Nanobody mutations against a murein L,D-transpeptidase

The target is a murein L,D-transpeptidase from Propionibacteriaceae.

Target sequence: MNVMRPGPALMERGSKGDDVKDLQARLKQIAWYSKLIDGVYGDGTVAAVKGFQAKREIPVTGEADQRTLDRLRAMTRKPTTDELNNVKPKAGSSTMSLDDRCLEGRVICISKKQRRLAWVVNGKIQDTMSVRFGSELTPTRNGVFSVYWKSRNHVSKLYDTAMPYALFFSGGQAVHYSADFAARGYNGSSHGCVNVRDKGAVAALFDAVREGDKVVVYAG

Starting nanobody, numbered sequentially along the chain: QVQLVESGGGSVQAGGSLRLSCAASGSIFSILVMGWYRQAPGKQRELVAAIDDGGNTKYADFVKGRFTISRDNAKNTVYLQMNSLKPEDTAVYYCKAYGLPRRGATQVYKYWGQGTQVTVSS

Folding the sequences together gives this model.
Amino acid sequence: MNVMRPGPALMERGSKGDDVKDLQARLKQIAWYSKLIDGVYGDGTVAAVKGFQAKREIPVTGEADQRTLDRLRAMTRKPTTDELNNVKPKAGSSTMSLDDRCLEGRVICISKKQRRLAWVVNGKIQDTMSVRFGSELTPTRNGVFSVYWKSRNHVSKLYDTAMPYALFFSGGQAVHYSADFAARGYNGSSHGCVNVRDKGAVAALFDAVREGDKVVVYAG
Amino acid sequence: QVQLVESGGGSVQAGGSLRLSCAASGSIFSILVMGWYRQAPGKQRELVAAIDDGGNTKYADFVKGRFTISRDNAKNTVYLQMNSLKPEDTAVYYCKAYGLPRRGATQVYKYWGQGTQVTVSS
């Protein structure tokens, strides 16, 4: 039994309007909602709210109470007009060129040439961050993978080092925060993991990503 | 093929203890993560606990302090020590593993066991 009691529903199955569009768009920003923004609180919205509530350890009602909305708004930005109108972002335009495999669904896209990681949802870049890779002796593997394990406060037994916000995708390789990368930049390498130096960015990524989400690591 | 075989389930009174075991057998090079999920009637399957090959653990909030996960890497076996059991812990408990099927493999494969029933009576 959850010790927190749910508050009254401010939005629920059957609700319609601009407030539902805002809710859907915010849930899409953090990858709980994947359907079109239609302003109708249907089965897709119920499922997204339940998933968000479960992950945030608040009562799992599928209804949007004040606690749910406060938590969601703290984790998201006001949706843009483009987001509210289902405008698909242009591929490869701003700070990062995306591989074709990054253009559909929920994807962590990692470019070795650009030394950047993008969190991409339905072809739209949600965030980007600088990354560092393994050396020639312990290279980060290219390919298509899935996040198979998330460990928030991970400690590597092999290297006896902290790996905060670890998102494992291939045979012990993970995306994680690296204090060494934050301190030394590109004057160093990992043992194969994808190092992130912006702790806030990777913390947000960790919270958005689910086990099973696709990871694409590509050369270009 | 890889098989996960659960054991140790059964019936116990509230406040009691059970120890679940899950052994992985078959053709597998490396098991990266092993864990336990449960499914009560009418509910979704949910994580209980998991442990990686380096001993890093994850526990669902509802089991904090009552259950302890451990593993024996040499035997490809994971254990769940379940103490202070409550009627709401009644469920089928499933073993899950993520592993590499062969040396040099880059794709991680997911394996499920058949489940073992745990029943906690008041």
């Amino acid at each position: 039994m959850n010790v927190m009691r749910p508050g009254p529903a401010l939005m629920e199955r059957g609700s319609k309007g601009d407030d539902v569009k805002d809710l859907q768009a915010r849930l899409k920003q953090i990858a709980w909602y994947s359907k079109l923004i239609d302003g109708v609180y249907g089965d897709g919205t119920v499922a997204a709210v339940k998933g968000f509530q479960a992950k945030r350890e608040i009562p799992v009602t599928g209804e949007a109470d004040q606690r749910t909305l406060d938590r969601l708004r703290a984790m998201t930005r006001k949706p843009t007009t483009d987001e509210l109108n289902n405008v698909k972002p242009k591929a490869g335009s701003s700070t990062m060129s995306l591989d074709d495999r990054c253009l559909e669904g929920r994807v962590i896209c990692i470019s070795k040439k650009q030394r950047r990681l993008a969190w991409v949802v339905n072809g739209k870049i949600q965030d980007t961050m600088s990354v560092r890779f393994g050396s020639e002796l312990t290279p980060t593997r290219n390919g298509v993978f899935s996040v198979y394990w998330k460990s928030r406060n991970h400690v590597s037994k092999l290297y006896d080092t902290a790996m905060p916000y670890a998102l494992f995708f291939s045979g012990g390789q993970a995306v994680h925060y690296s204090a060494d990368f934050a301190a030394r930049g590109y004057n160093g390498s990992s043992h194969g993991c994808v190092n992130v130096r912006d702790k806030g960015a990777v913390a947000a990524l960790f919270d958005a990503v689910r086990e099973g989400d696709k990871v694409v690591v590509y050369a270009g | 093929q890889v098989q996960l075989v659960e054991s140790g389930g059964g019936s116990v009174q509230a406040g009691g203890s059970l120890r679940l075991s899950c052994a992985a057998s078959g053709s597998i090079f490396s098991i990266l993560v092993m864990g336990w999920y449960r499914q009560a009637p009418g509910k979704q399957r949910e994580l209980v606990a998991a442990i990686d090959d380096g001993g890093n653990t994850k526990y669902a909030d509802f089991v904090k302090g009552r259950f302890t996960i451990s593993r024996d890497n040499a035997k490809n076996t994971v254990y769940l020590q379940m103490n202070s059991l409550k009627p709401e812990d009644t469920a089928v408990y499933y073993c899950k593993a993520y592993g590499l099927p062969r040396r040099g493999a880059t794709q991680v494969y997911k394996y499920w066991g058949q489940g073992t029933q745990v029943t906690v009576s008041s």

All structures and binding effects described here are computed predictions, not measurements.

1. What does lysine in place of Gly54 do in the binder's CDR2 loop, where glycine just grazes target Lys157? Prediction: The variant is expected to be a weaker binder and is dropped. It has no reliably modelled placement, though repulsion between the lysines is a plausible cause.

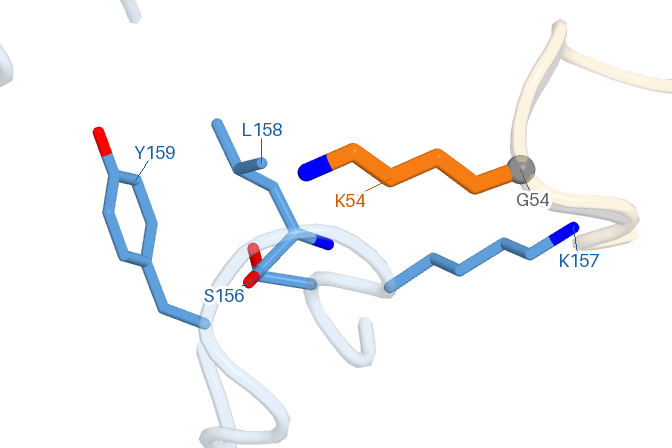
Lysine (orange) in place of Gly54 (gray), overlaid on the earlier design's pose, with target Ser156, Lys157, Leu158 and Tyr159 in blue. In every panel, a dashed line is a polar contact in that particular model; the description keeps to bonds found in a majority of the models.

2. Binder Tyr98, in CDR3, rests against target Tyr148. What happens with valine in its place? Prediction: Predicted binding is stronger, and this becomes the running best. Valine still meets Tyr148, and binder Asp52 gains a hydrogen bond to target Trp149. The smaller side chain may let the binder settle more snugly.

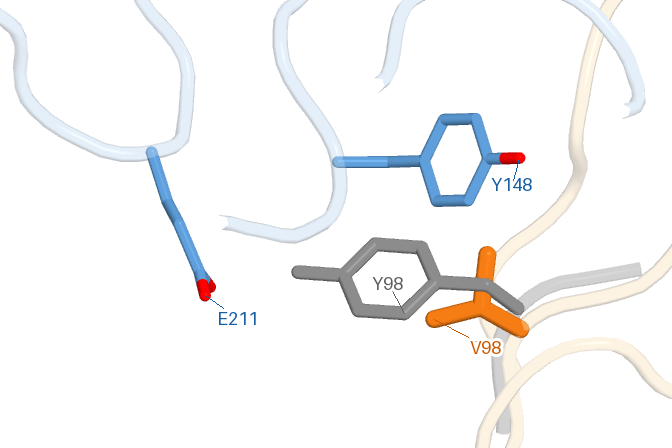
Valine in place of Tyr98, with target Tyr148 and Glu211.

3. How does tyrosine fare in place of Leu32, a CDR1 residue that also contacts target Tyr148? Prediction: Predicted binding is reduced, so leucine stays. The variant cannot be placed with confidence; the ring may be too bulky here.

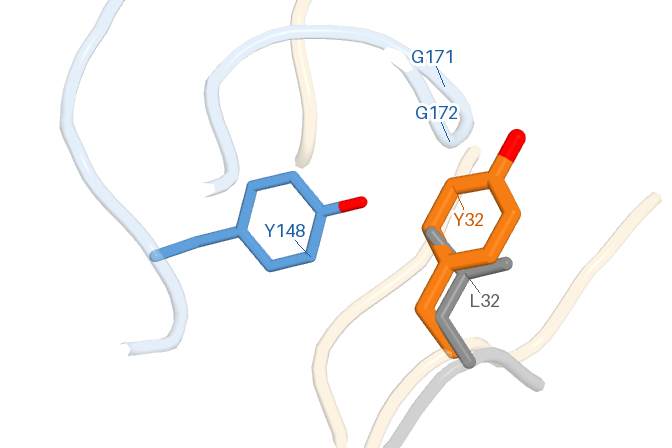
Tyrosine in place of Leu32, with target Tyr148, Gly171 and Gly172.

4. What about asparagine in place of Asp53, which lies in CDR2 and only brushes target Lys157? Prediction: Predicted binding is essentially unchanged, and aspartate stays. Asparagine makes equally little contact, suggesting that this charge matters little.

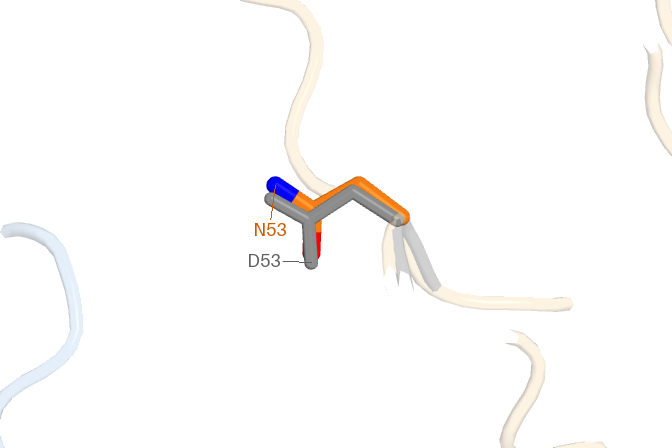
Asparagine in place of Asp53, with no target residue near enough to draw.

5. Binder Gly54 hardly reaches target Lys157. What does aspartate in its place do? Prediction: The variant is expected to be a stronger binder and becomes the running best. Asp54 lies against target His154, Ser156 and Lys157, hydrogen bonding to His154 and the Lys157 backbone. Binder Asp52 also gains a hydrogen bond to His154. A short, negative side chain probably suits this loop's hydrogen bond donors and positive charge.

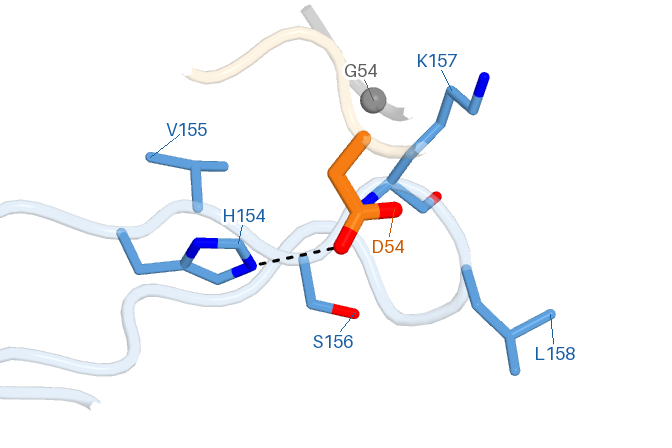
Aspartate in place of Gly54, with target residues His154 through Leu158.

6. In CDR2, Asp52 leans on target Trp149 and hydrogen bonds to it and His154. What follows from serine in its place? Prediction: Predicted binding is much weaker, so Asp52 stays. Serine touches Trp149 without those hydrogen bonds, and binder Asp54 loses much of its hold on the target loop. Serine is probably too short to support this network.

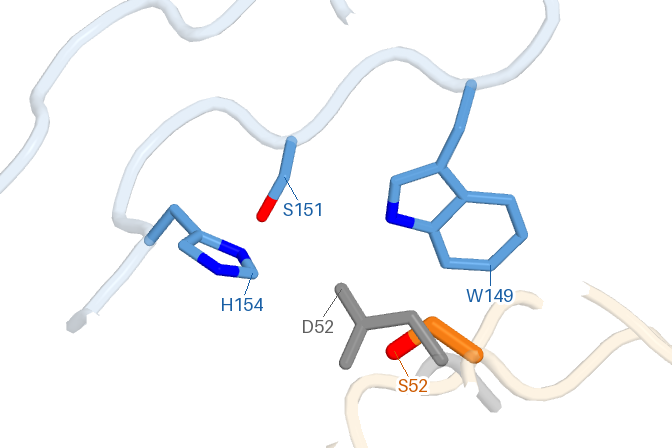
Serine in place of Asp52, with target Trp149, Ser151 and His154.

7. How does the binder respond to phenylalanine in place of Leu32, which now touches target Tyr148 and Gly171? Prediction: A weaker binder is expected, and the mutation is discarded. Phenylalanine keeps those contacts, but binder Asp54 loses touch with target Ser156. As with tyrosine, the ring's bulk may disturb the fit.

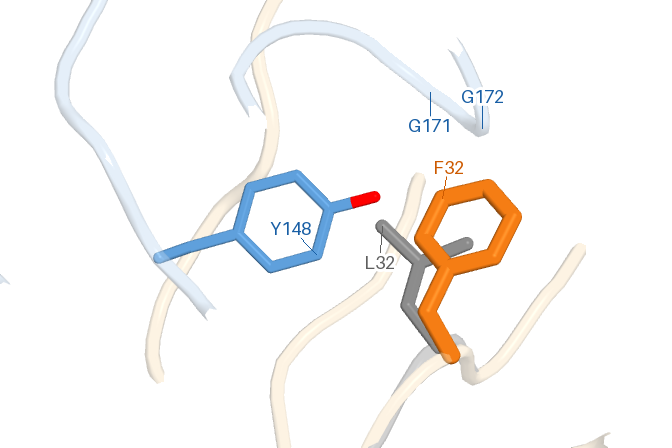
Phenylalanine in place of Leu32, with target Tyr148, Gly171 and Gly172.

8. What happens with arginine in place of Ser30 in CDR1, together with glycine in place of Ala50 in CDR2? Ser30 has no consistent target contact, while Ala50 sits against target Trp149. Prediction: Predicted binding is improved, and both mutations join the running best. Arg30 also lacks a stable contact, and Gly50 only skims Trp149. In CDR3, the Thr106 backbone regains a hydrogen bond to target Ser170 seen in the starting design, and Gln107 comes against target Phe145. Extra room near Trp149 may help, but neither mutation can be credited alone.

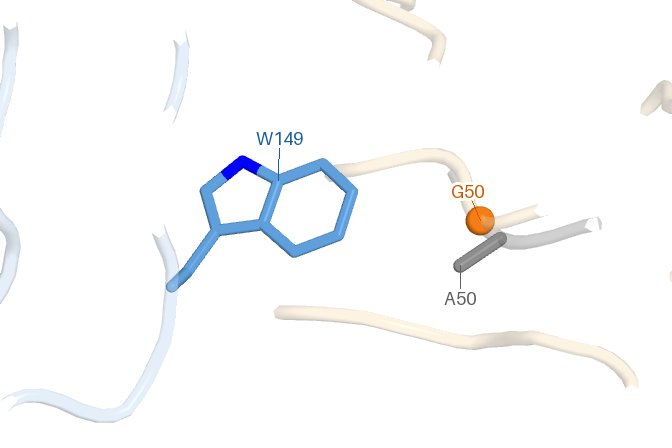
Glycine in place of Ala50, with target Trp149.

9. What is the effect of glutamate in place of binder Asp52, the hydrogen bond partner of target Trp149 and His154? Prediction: Predicted binding is greatly reduced, and aspartate is retained. No dependable binding arrangement emerges. Since the charge is the same, the added length is the likely problem.

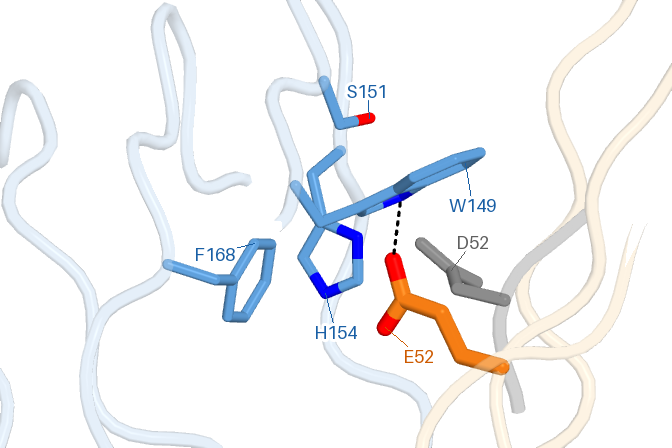
Glutamate in place of Asp52, with target Trp149, Ser151, His154 and Phe168.

10. What if the binder has threonine in place of both Leu32 and Asp52? Leu32 contacts target Tyr148, and Asp52 bonds to target Trp149 and His154. Prediction: The variant is expected to be a far weaker binder, and neither mutation is kept. Thr32 touches target Gly171 instead, while Thr52 meets His154 without hydrogen bonding. Binder Asp54 loses the same contacts as with serine at 52. That resemblance points toward position 52, though Thr32 may contribute.

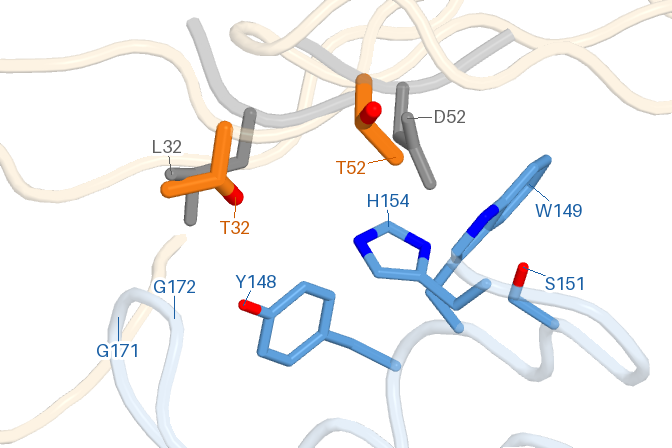
Threonine in place of Leu32 and Asp52, with target Tyr148, Trp149, His154 and Gly171.

11. In CDR3, Thr106 rests on target Arg141, and its backbone hydrogen bonds to target Ser170. What does glycine in its place do? Prediction: Predicted binding is stronger, making this the running best. The old contacts give way to a hydrogen bond between the backbones of Gly106 and target Gly171. Glycine's flexibility and small size may let the loops approach more closely.

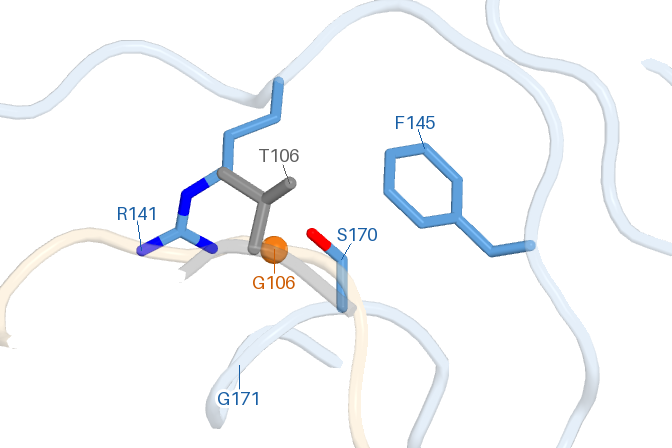
Glycine in place of Thr106, with target Arg141, Phe145, Ser170 and Gly171.

12. How about leucine in place of Val33, a CDR1 residue nestled against target Tyr148 and Trp149? Prediction: Predicted binding is weaker, so valine remains. Leucine keeps contact with Trp149 but loses Tyr148, suggesting that compact valine fits these rings better.

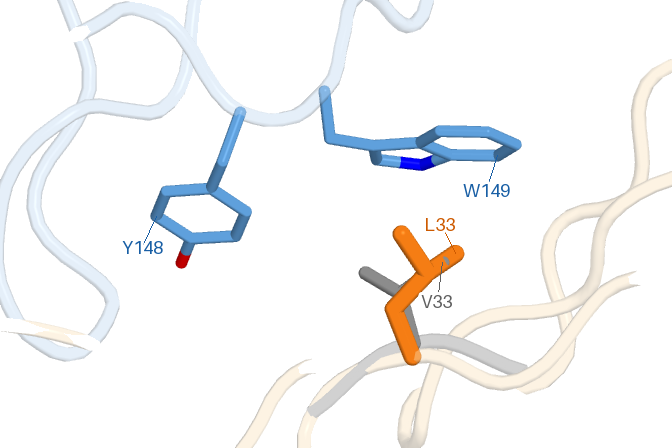
Leucine in place of Val33, with target Tyr148 and Trp149.

13. Lys58 in CDR2 lies along target Trp149, hydrogen bonds to the target's Lys150 backbone and forms a salt bridge with its Glu211. What happens with leucine in place of Lys58? Prediction: Predicted binding is about the same, and the running best keeps lysine. Leucine retains only the Trp149 contact, and binder Asp54 no longer presses against target His154. However, Glu211 gains a hydrogen bond from binder Tyr37 and a salt bridge with binder Lys96, which may offset the losses.

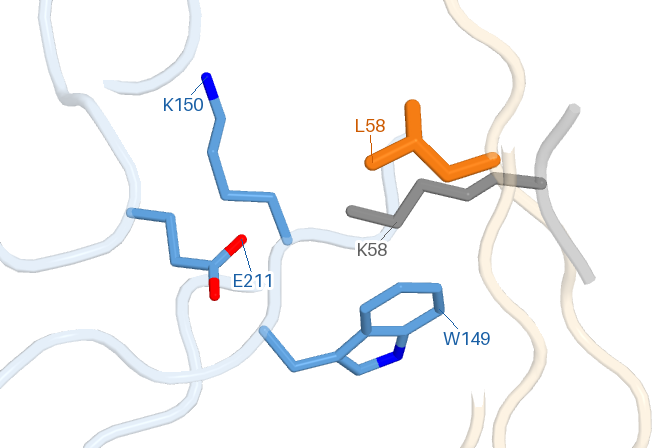
Leucine in place of Lys58, with target Trp149, Lys150 and Glu211.

14. What comes of methionine in place of Ala105 and leucine in place of Val108, both in CDR3? Ala105 lightly brushes target Arg141 and Gly171, while Val108 sits on target Tyr148. Prediction: A much weaker binder is expected, and both mutations are dropped. Met105 finds no lasting contact, while Leu108 still meets Tyr148. Binder Gly106 loses its bond to Gly171, and binder Gln107 loses its hold on target Phe145 and the Val144 backbone. Either larger side chain, or both, may displace CDR3.

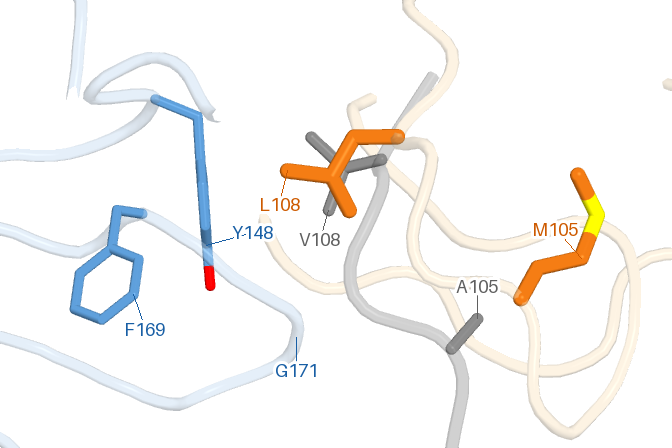
Methionine in place of Ala105 and leucine in place of Val108, with target Tyr148, Phe169 and Gly171.

The best design overall is variant 11, which carries Arg30, Gly50, Asp54, Val98 and Gly106. Its interface is modelled with confidence, and it is expected to be a much stronger binder than the starting nanobody.

Final sequence: QVQLVESGGGSVQAGGSLRLSCAASGSIFRILVMGWYRQAPGKQRELVAGIDDDGNTKYADFVKGRFTISRDNAKNTVYLQMNSLKPEDTAVYYCKAVGLPRRGAGQVYKYWGQGTQVTVSS

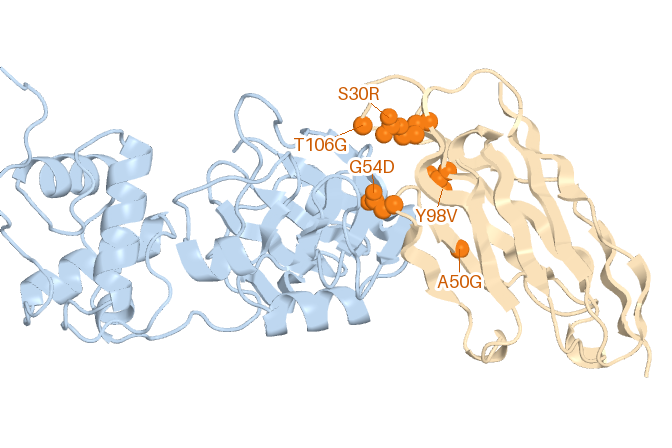
The final complex, with the target pale blue, the binder pale orange and side chains that differ from the start as orange spheres.

Against target Tyr148 and Trp149, the predictions favor modest aliphatic side chains: binder Leu32, Val33 and Val98, with Val108 alongside. At the target loop from His154 to Lys157, they favor short hydrogen bonding groups, especially binder Asp52 and Asp54, joined by the unmutated Asn56. In CDR3, they favor a close backbone approach, with Gly104 bonding to target Arg141, Gly106 to target Gly171, and Gln107 to the target's Val144 backbone.

The binder tolerates asparagine at 53 and leucine at 58, while Arg30 and Gly50 are supported only as a pair. The predictions argue against aromatic rings at 32, leucine at 33, lysine at 54 and, most strongly, replacing Asp52 or enlarging positions 105 and 108 together.